Interviewer: The target is a transposase DDE domain-containing protein from Lachnospiraceae, and the binder is a nanobody.

Target sequence: MRQRAPKLDKHVDKDVVLCSTTNRRVSNHTTDILLQDAIPFTKNWKRIPFYKREEYRGADQICVFSINRNLYGRARRSISQLDRMDRNRLLLNVI

Starting nanobody: EVQLVESGGGLVQPGGSLTLSCAASGSISSLNSLAWYRQAPGKKRELVAEILFDVVEIYMDSVKGRFTISRDNAKNSVYLQMNSLRAEDTAVYYCAAKKLGWGWGAEVHWGQGTLVTVSS

Computed backbone of the complex, before any changes:
């Protein structure tokens, strides 16, 4: 399932990657909290190369969340509200 | 502990090409973000190119179509192919790698930099 929130208008700002997870439940909880906080985002599942799958606990796909750069701080605070079990299954992009 | 060593910098004329290399002391197959940054005099360090979470390639707008990031796990190396170089590409270029575990936090490992000068 792909879900795309509207981007901010086309000034010079660009989307940045916020976080990723291989876990479908965690991807859904992340979607829910960003929607609850009215943060526009995009969500894409991408295929993990075969030789990297052990480092992702055998998963073959990873869900990548992107947001407008201007919203990174808000988005990071939003996903910090996820419980510890969910956060332990997220990879956070530190920018 | 991963250590990163850049090489391949130098003086090149506008329109020229250069390949930067970054050799890692540990296996880069376990790293999930590999990037090149640059810092020009008097400016902040900026992201040039990144392979993020092993699946996303990111380029700054001014280098799209001219620069290519790649990795070679067998050689334990990261590369930046730079084509059609311009004077504004002059900077110290840094290799960076992140070792992300599940959960919050990451360690960012930096190389010491390699100077690229684009001048006639």
């Amino acid at each position: 399932m792909r879900q795309r929130a509207p981007k901010l208008d086309k000034h010079v700002d660009k989307d940045v990657v916020l976080c990723s997870t291989t876990n479908r439940r965690v991807s859904n909880h992340t979607t829910d909290i960003l929607l609850q906080d009215a943060i526009p985002f995009t969500k894409n599942w991408k295929r993990i190369p075969f030789y990297k799958r052990e480092e992702y606990r055998g998963a073959d796909q990873i869900c990548v969340f992107s947001i407008n750069r201007n919203l990174y701080g808000r988005a990071r605070r939003s996903i910090s509200q996820l419980d510890r079990m969910d956060r332990n299954r997220l990879l956070l992009n530190v920018i | 502990e991963v250590q990163l060593v850049e090489s391949g910098g130098g003086l090149v004329q506008p329109g020229g090409s250069l390949t930067l290399s970054c050799a890692a002391s540990g296996s880069i197959s376990s790293l999930n973000s590999l990037a090149w940054y640059r810092q020009a005099p008097g400016k902040k360090r900026e992201l040039v190119a990144e392979i993020l979470f092993d699946v996303v390639e990111i380029y700054m707008d001014s280098v799209k179509g001219r620069f290519t990031i790649s990795r070679d796990n067998a050689k334990n190396s990261v590369y930046l192919q730079m084509n059609s170089l311009r004077a504004e590409d002059t900077a110290v270029y840094y290799c960076a790698a992140k070792k992300l575990g599940w959960g919050w936090g990451a360690e960012v490992h930096w190389g010491q930099g390699t100077l690229v000068t684009v001048s006639s």

Where do they meet?

Designer: At a patch of target strands bordered by helices and loops. All structures and binding outcomes here come from computation rather than experiment. Numbering is sequential along each chain, not an antibody scheme, and residues are the nanobody's unless I say target.

In CDR2, Leu52, Phe53, Val55 and Val56 cover a largely hydrophobic surface including target Val17, Ile62 and Val64, while Asp54 pairs with target Lys52.

Interviewer: Call the best design so far the parent sequence. Is the Asp54Gly/Trp102Phe variant better, worse or the same?

Designer: Far worse, by prediction, with no reliable placement on the target. Glycine gives up Asp54's salt bridge to target Lys52 and hydrogen bond to target Tyr56. Trp102, in CDR3, only grazes target Leu90, so I suspect the lost aspartate, though neither mutation is isolated.

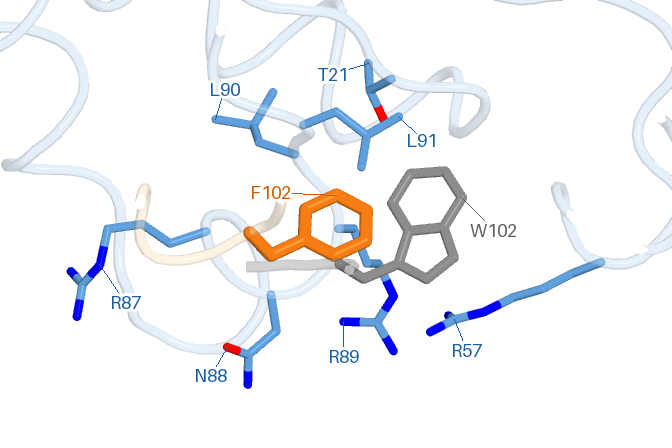
Trp102Phe overlaid on the parent's pose near target Arg87, Leu90 and Leu91, with the old side chain gray, the new one orange and target residues blue. Here and below, any dashes link polar atoms that lie close in one sampled model; the text follows the consensus of the predictions, so the two can differ.

Interviewer: Would Leu31Ser/Phe53Thr disrupt binding?

Designer: Yes, predicted binding is severely disrupted, and the pose is uncertain. Leu31, in CDR1, bonds to target Lys52 through its backbone, which serine could also do. Phe53 lies against target Val17, Cys19, Ser20, Leu91 and Asn93, a surface threonine is probably too small to cover.

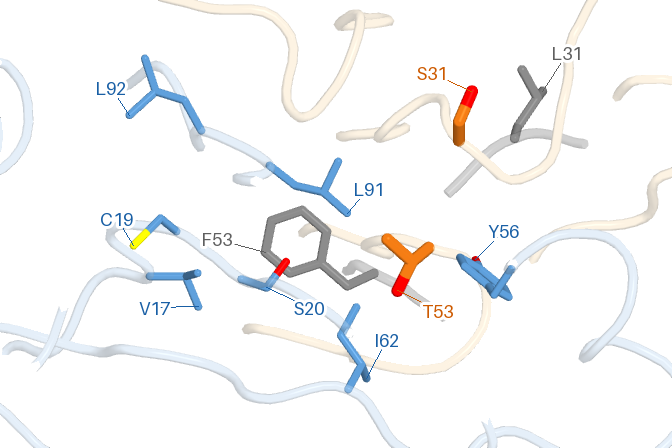
Leu31Ser/Phe53Thr with target Val17, Cys19, Tyr56 and Leu91.

Interviewer: Sort Asp54Tyr/Trp102Thr: stronger binder, weaker binder or no change.

Designer: A much weaker predicted binder, without a clear pose. Both mutations may contribute: tyrosine lacks the charge that pairs Asp54 with target Lys52, and threonine offers little hydrophobic surface near target Leu90.

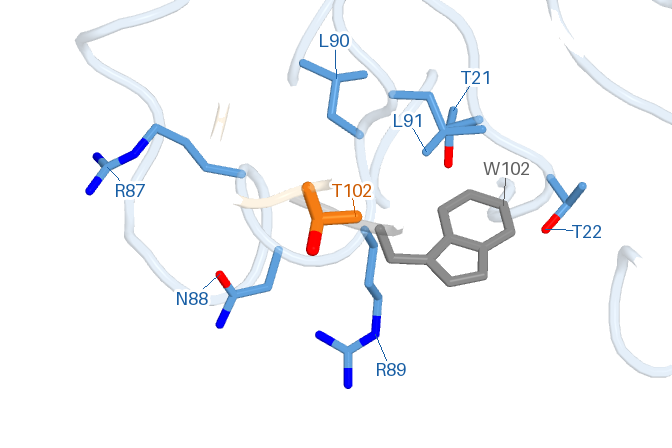
Trp102Thr with target Arg87, Arg89 and Leu90.

Interviewer: Is Leu52Asp/Phe53Leu better, worse or the same?

Designer: Predicted to be far worse, with no dependable pose. Leu52 rests against target Val17 and Asn93, where aspartate would probably pay for burying its charge. Leucine at 53 also removes the neighboring aromatic ring.

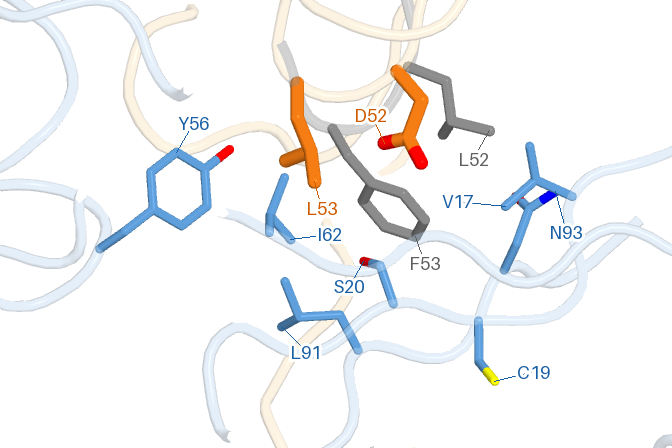
Leu52Asp/Phe53Leu with target Val17, Leu91 and Asn93.

Interviewer: Would Leu100Tyr/Trp104Phe disrupt binding?

Designer: Yes, modelled binding weakens, and the placement becomes doubtful. In the parent's CDR3, Leu100 only brushes target Leu91 and Leu92, and Trp104 has no consistent partner, so the contacts don't explain the loss.

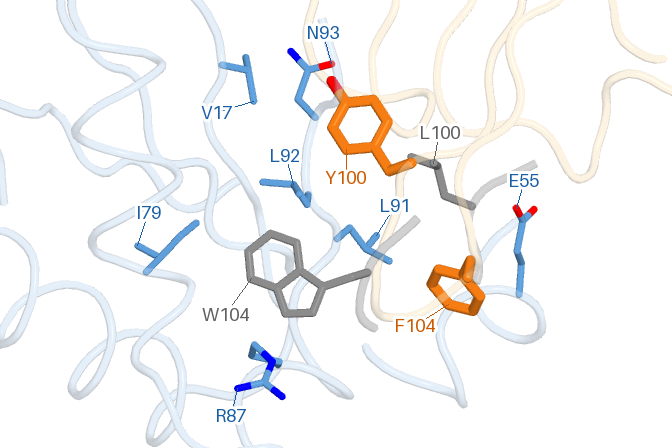
Leu100Tyr/Trp104Phe with target Leu91, Leu92 and Asn93.

Interviewer: Sort Val56Ile/Trp104Met: stronger, weaker or no change.

Designer: Essentially no predicted change, so the parent sequence stays. Val56 touches target Lys46 and Val64; isoleucine keeps target Val64 and trades the lysine for target Val17. The site seems to tolerate another branched hydrophobic residue. Met104, like the tryptophan, makes no lasting contact.

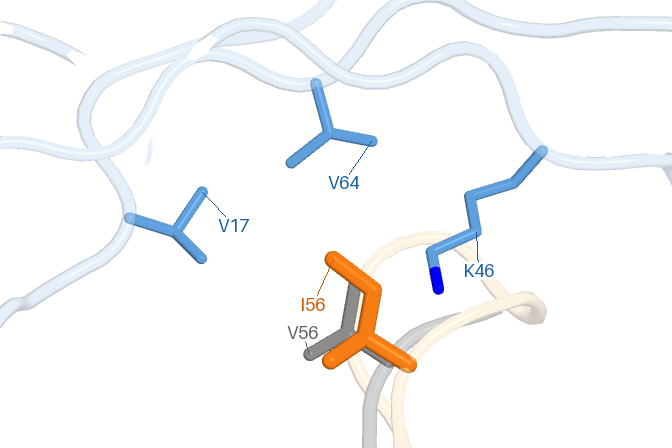
Val56Ile with target Val17, Lys46 and Val64.

Interviewer: How does Phe53Leu/Gly103Trp compare with the parent sequence?

Designer: Worse in the predictions, with an unresolved pose. Leucine is hydrophobic but may not span target Val17, Cys19 and Leu91 as the ring does. Gly103 skims target Leu92, and tryptophan could crowd or stiffen that loop.

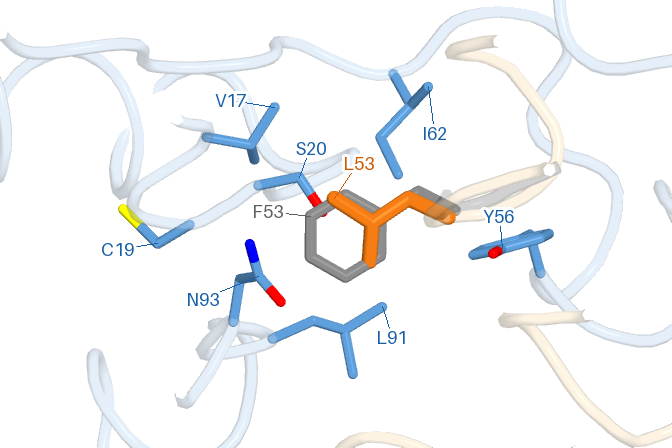
Phe53Leu with target Val17, Cys19, Ser20 and Leu91.

Interviewer: Would Phe53Lys/Asp54Leu disrupt binding?

Designer: Yes, computed binding falls sharply, and no convincing pose emerges. Lysine brings charge to Phe53's largely hydrophobic seat, while leucine cannot reproduce Asp54's polar links to target Lys52 and Tyr56. Either could be costly.

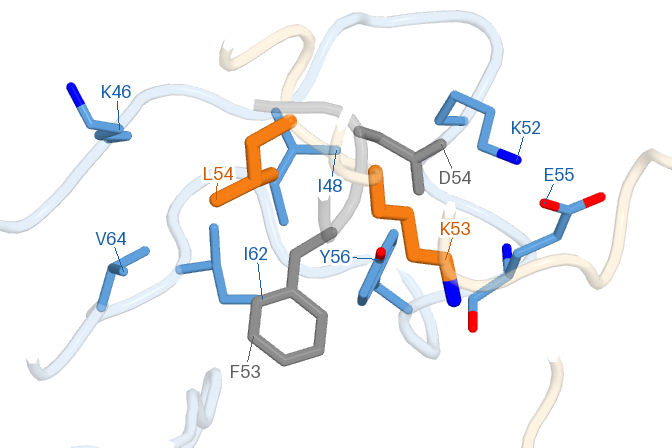
Phe53Lys/Asp54Leu overlaid on the parent's pose near target Lys52, Tyr56 and Ile62.

Interviewer: Where does Leu52Ile/Phe53Tyr belong: stronger, weaker or unchanged?

Designer: Weaker, as modelled, with uncertain placement. Isoleucine changes the branching beside target Val17 and Asn93 but stays hydrophobic. Tyrosine adds a hydroxyl to a closely surrounded ring, where it may lack room or a bonding partner.

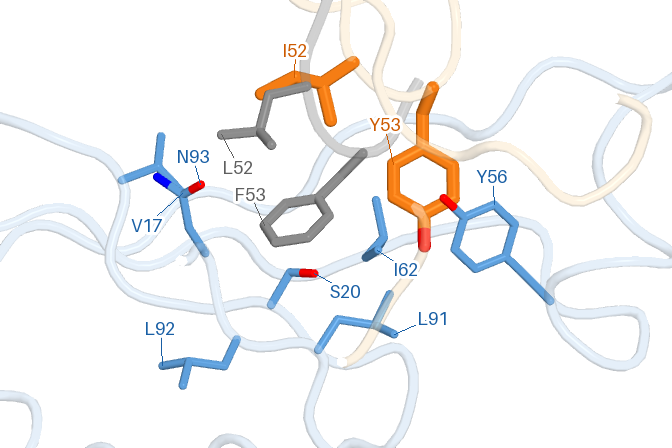
Leu52Ile/Phe53Tyr overlaid on the parent's pose near target Val17, Leu91 and Asn93.

Interviewer: Is Trp102Phe/Trp104Gly better, worse or the same?

Designer: Better, by prediction, and it becomes the parent sequence. Where Trp102 only grazes target Leu90, Phe102 nestles against target Ile79, Arg87, Leu90 and Leu92. Position 104 has no consistent contact before or after. The smaller ring may fit better, or glycine may let the loop settle. Since Trp102Phe is acceptable here, Asp54Gly looks more responsible for the first variant's loss.

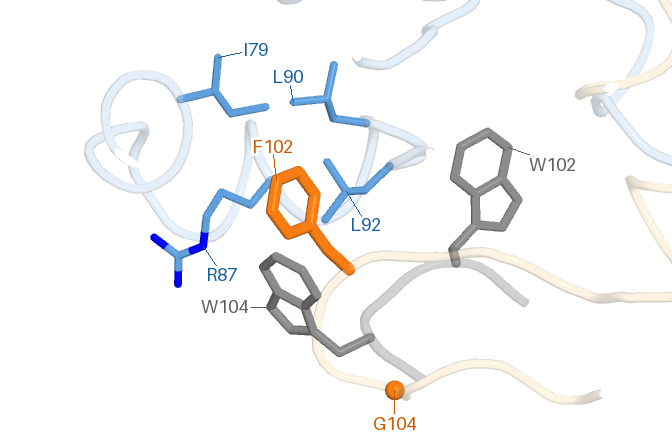
Trp102Phe/Trp104Gly with target Ile79, Arg87, Leu90 and Leu92, the old binder overlaid on the new pose.

Interviewer: Would Leu31Ile/Ile58Pro disrupt binding?

Designer: Yes, the predicted loss is large, leaving no trustworthy pose. Isoleucine could keep Leu31's backbone bond to target Lys52. Ile58 only lightly meets target Val17, but proline removes a backbone hydrogen-bond donor and may distort the end of CDR2.

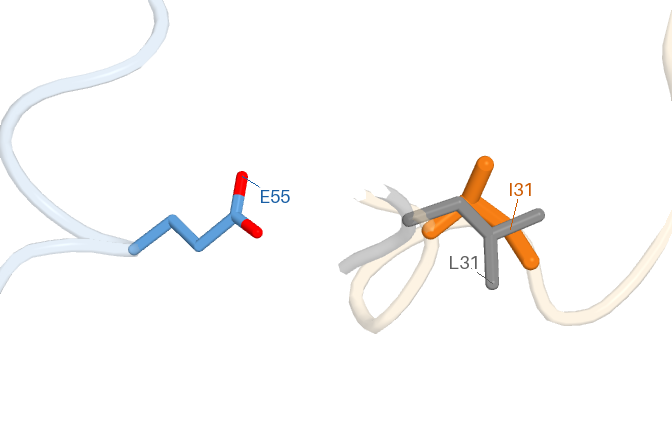
Leu31Ile overlaid on the parent's pose near target Glu55.

Interviewer: Sort Asn32Tyr/Val56Asp: stronger, weaker or no change.

Designer: Much weaker, as computed, and poorly placed. Aspartate might seem suited to target Lys46, but Val56 also covers target Val64, where charge is probably unwelcome. Asn32, in CDR1, sits at the fringe of target Tyr56 and Leu91, and tyrosine's bulk could also interfere.

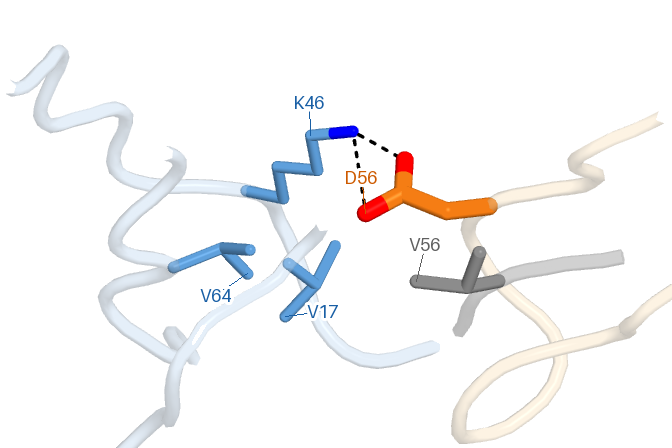
Val56Asp with target Val17, Lys46 and Val64.

Interviewer: How does Leu52Ile/Gly101Ser compare with the parent sequence?

Designer: Far better in the predictions, so both mutations carry forward. Local contacts hardly explain it: Ile52 still meets target Val17 and Asn93, and position 101 shifts from brushing target Leu91 and Leu92 to brushing target Leu90 and Leu91.

Elsewhere, Glu50 gains a hydrogen bond to target Asn93, and framework Leu47 a backbone bond to target Arg69. Phe53 leaves target Asn93 and takes over target Ile62 from Val55, while Leu31 loses its bond to target Lys52. I infer that the interface resettles, but cannot credit either mutation alone.

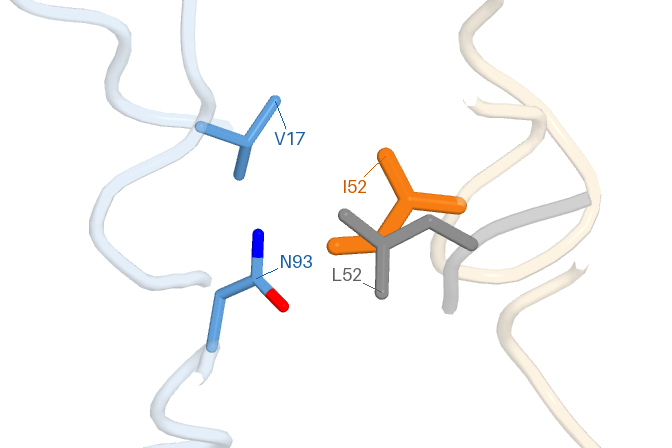
Leu52Ile with target Val17 and Asn93.

Interviewer: Would Val55Glu/Gly104Tyr disrupt binding?

Designer: Yes, expected binding drops steeply, without a settled pose. Val55 leans on target Lys46, and glutamate may sacrifice that packing despite its complementary charge. Gly104 now skims target Leu90 and Leu92, where tyrosine might crowd the loop's present arrangement.

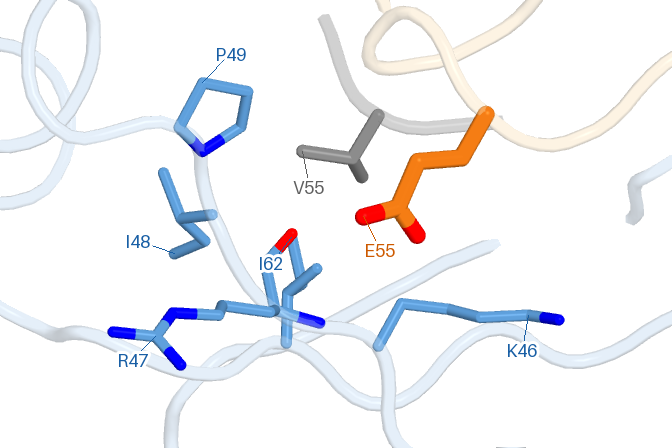
Val55Glu with target Lys46, Ile48 and Ile62.

Interviewer: Sort Asp54Lys/Phe102Leu: stronger, weaker or no change.

Designer: A far weaker predicted binder, with no reliable placement. Lysine replaces the salt bridge to target Lys52 with likely repulsion. Phe102 now lies against target Tyr56, Arg57, Arg89 and Leu91, and leucine lacks the aromatic face that can suit tyrosine and arginine neighbors.

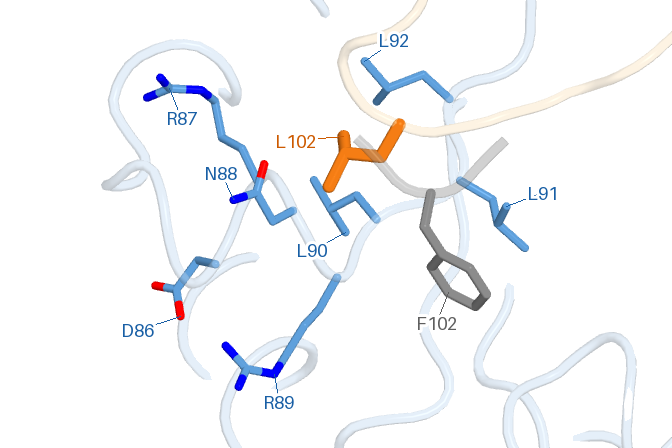
Phe102Leu overlaid on the parent's pose near target Arg89, Leu90 and Leu91.

Interviewer: Is Lys98Ser/Ala106Leu better, worse or the same?

Designer: Far worse, as modelled, and the pose is unclear. Lys98, in CDR3, hydrogen-bonds to target Asn93 and the backbone of target Val94, probably beyond serine's reach. Ala106 already touches that valine, so leucine may not fit.

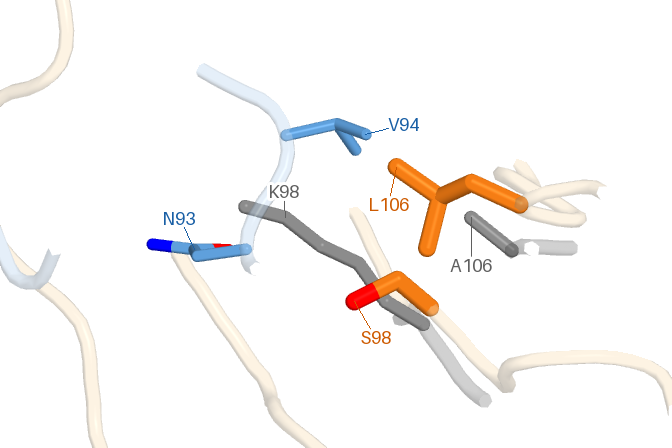
Lys98Ser/Ala106Leu overlaid on the parent's pose near target Asn93 and Val94.

Interviewer: Would Glu50Arg/Lys98Glu disrupt binding?

Designer: Yes, severely in the predictions, with no convincing pose. Both original residues hydrogen-bond to target Asn93. Exchanging their charges preserves the net charge but probably misplaces the donors and acceptors around that asparagine.

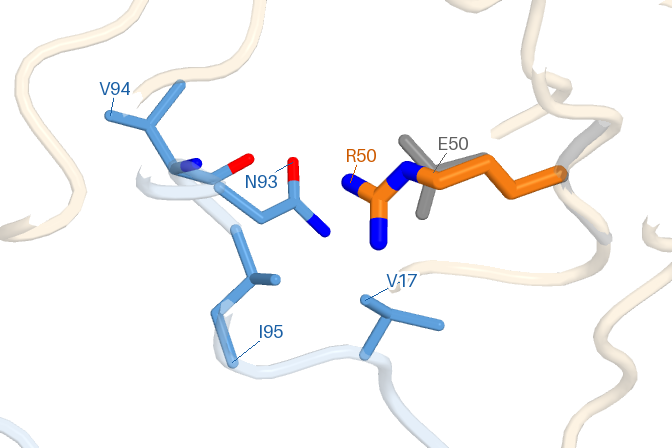
Glu50Arg overlaid on the parent's pose near target Val17, Asn93 and Val94.

Interviewer: Where does Asn32Arg/Phe53Leu belong: stronger, weaker or unchanged?

Designer: Much weaker, by prediction. Arg32 meets target Tyr56 and Leu91 more fully than asparagine does. Leu53, however, touches only target Tyr56 and Ile62, giving up target Val17, Cys19, Ser20 and Leu91. Asp54 also loses its bond to target Tyr56, and Phe102 trades target Arg57 for target Leu90. The missing ring seems the likeliest cause, since every variant replacing Phe53 fares worse.

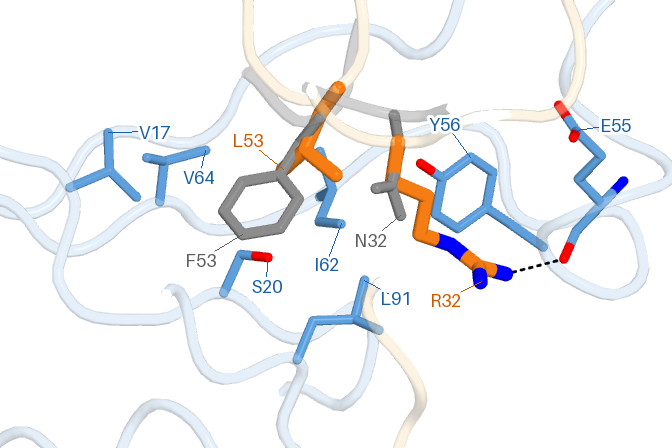
Asn32Arg/Phe53Leu with target Val17, Tyr56, Ile62 and Leu91.

Interviewer: Is Leu100Tyr/Ser101Gly better, worse or the same?

Designer: Predicted to be far worse. Leu100 touches target Asn93, and tyrosine adds target Leu92 and Val94. Gly101 grazes target Arg76 and Leu92 instead of target Leu90 and Leu91. But the pose shifts: although Phe53 and Val55 gain packing, Ser29, Leu47 and Glu50 lose their hydrogen bonds to target Lys52, Arg69 and Asn93, respectively. The added contact apparently doesn't repay those losses.

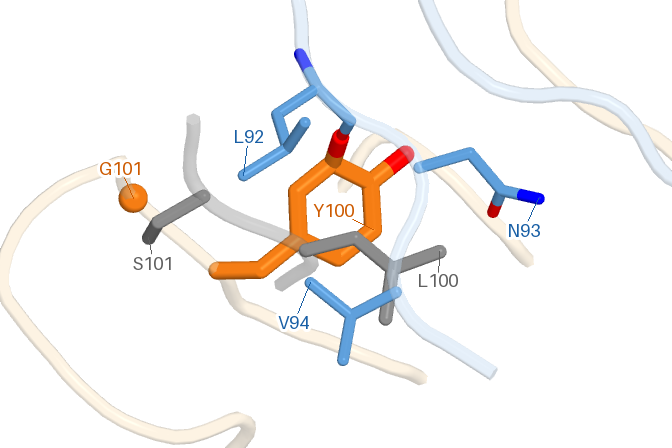
Leu100Tyr/Ser101Gly with target Leu92, Asn93 and Val94, the old binder overlaid on the new pose.

Interviewer: Which design is best overall?

Designer: The one carrying Leu52Ile/Gly101Ser/Trp102Phe/Trp104Gly. It is predicted to bind far better than the start, with a confidently modelled interface.

Final sequence: EVQLVESGGGLVQPGGSLTLSCAASGSISSLNSLAWYRQAPGKKRELVAEIIFDVVEIYMDSVKGRFTISRDNAKNSVYLQMNSLRAEDTAVYYCAAKKLSFGGGAEVHWGQGTLVTVSS

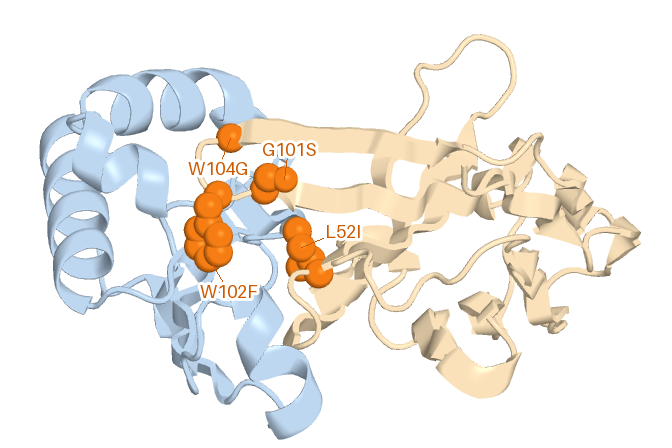
The whole final complex, with the target pale blue, the binder pale orange and side chains differing from the start as orange spheres.

Interviewer: What does this target want from a binder?

Designer: The mutations come in pairs, so individual preferences are inferences. In CDR2, the predictions favor phenylalanine at 53 over target Val17, Cys19, Ile62 and Leu91, and aspartate at 54 beside target Lys52 and Tyr56. Branched hydrophobic residues at 52, 55, 56 and 58 surround that core, while Glu50 and CDR3's Lys98 supply hydrogen bonds to target Asn93.

Further along CDR3, they favor Leu100, Ser101 together with Ile52, and phenylalanine at 102, with small residues at 103, 104 and 106. They disfavor replacing Phe53 or Asp54, putting charge into the hydrophobic positions, swapping the charges at 50 and 98, introducing proline at 58, and gaining bulk at the expense of existing hydrogen bonds.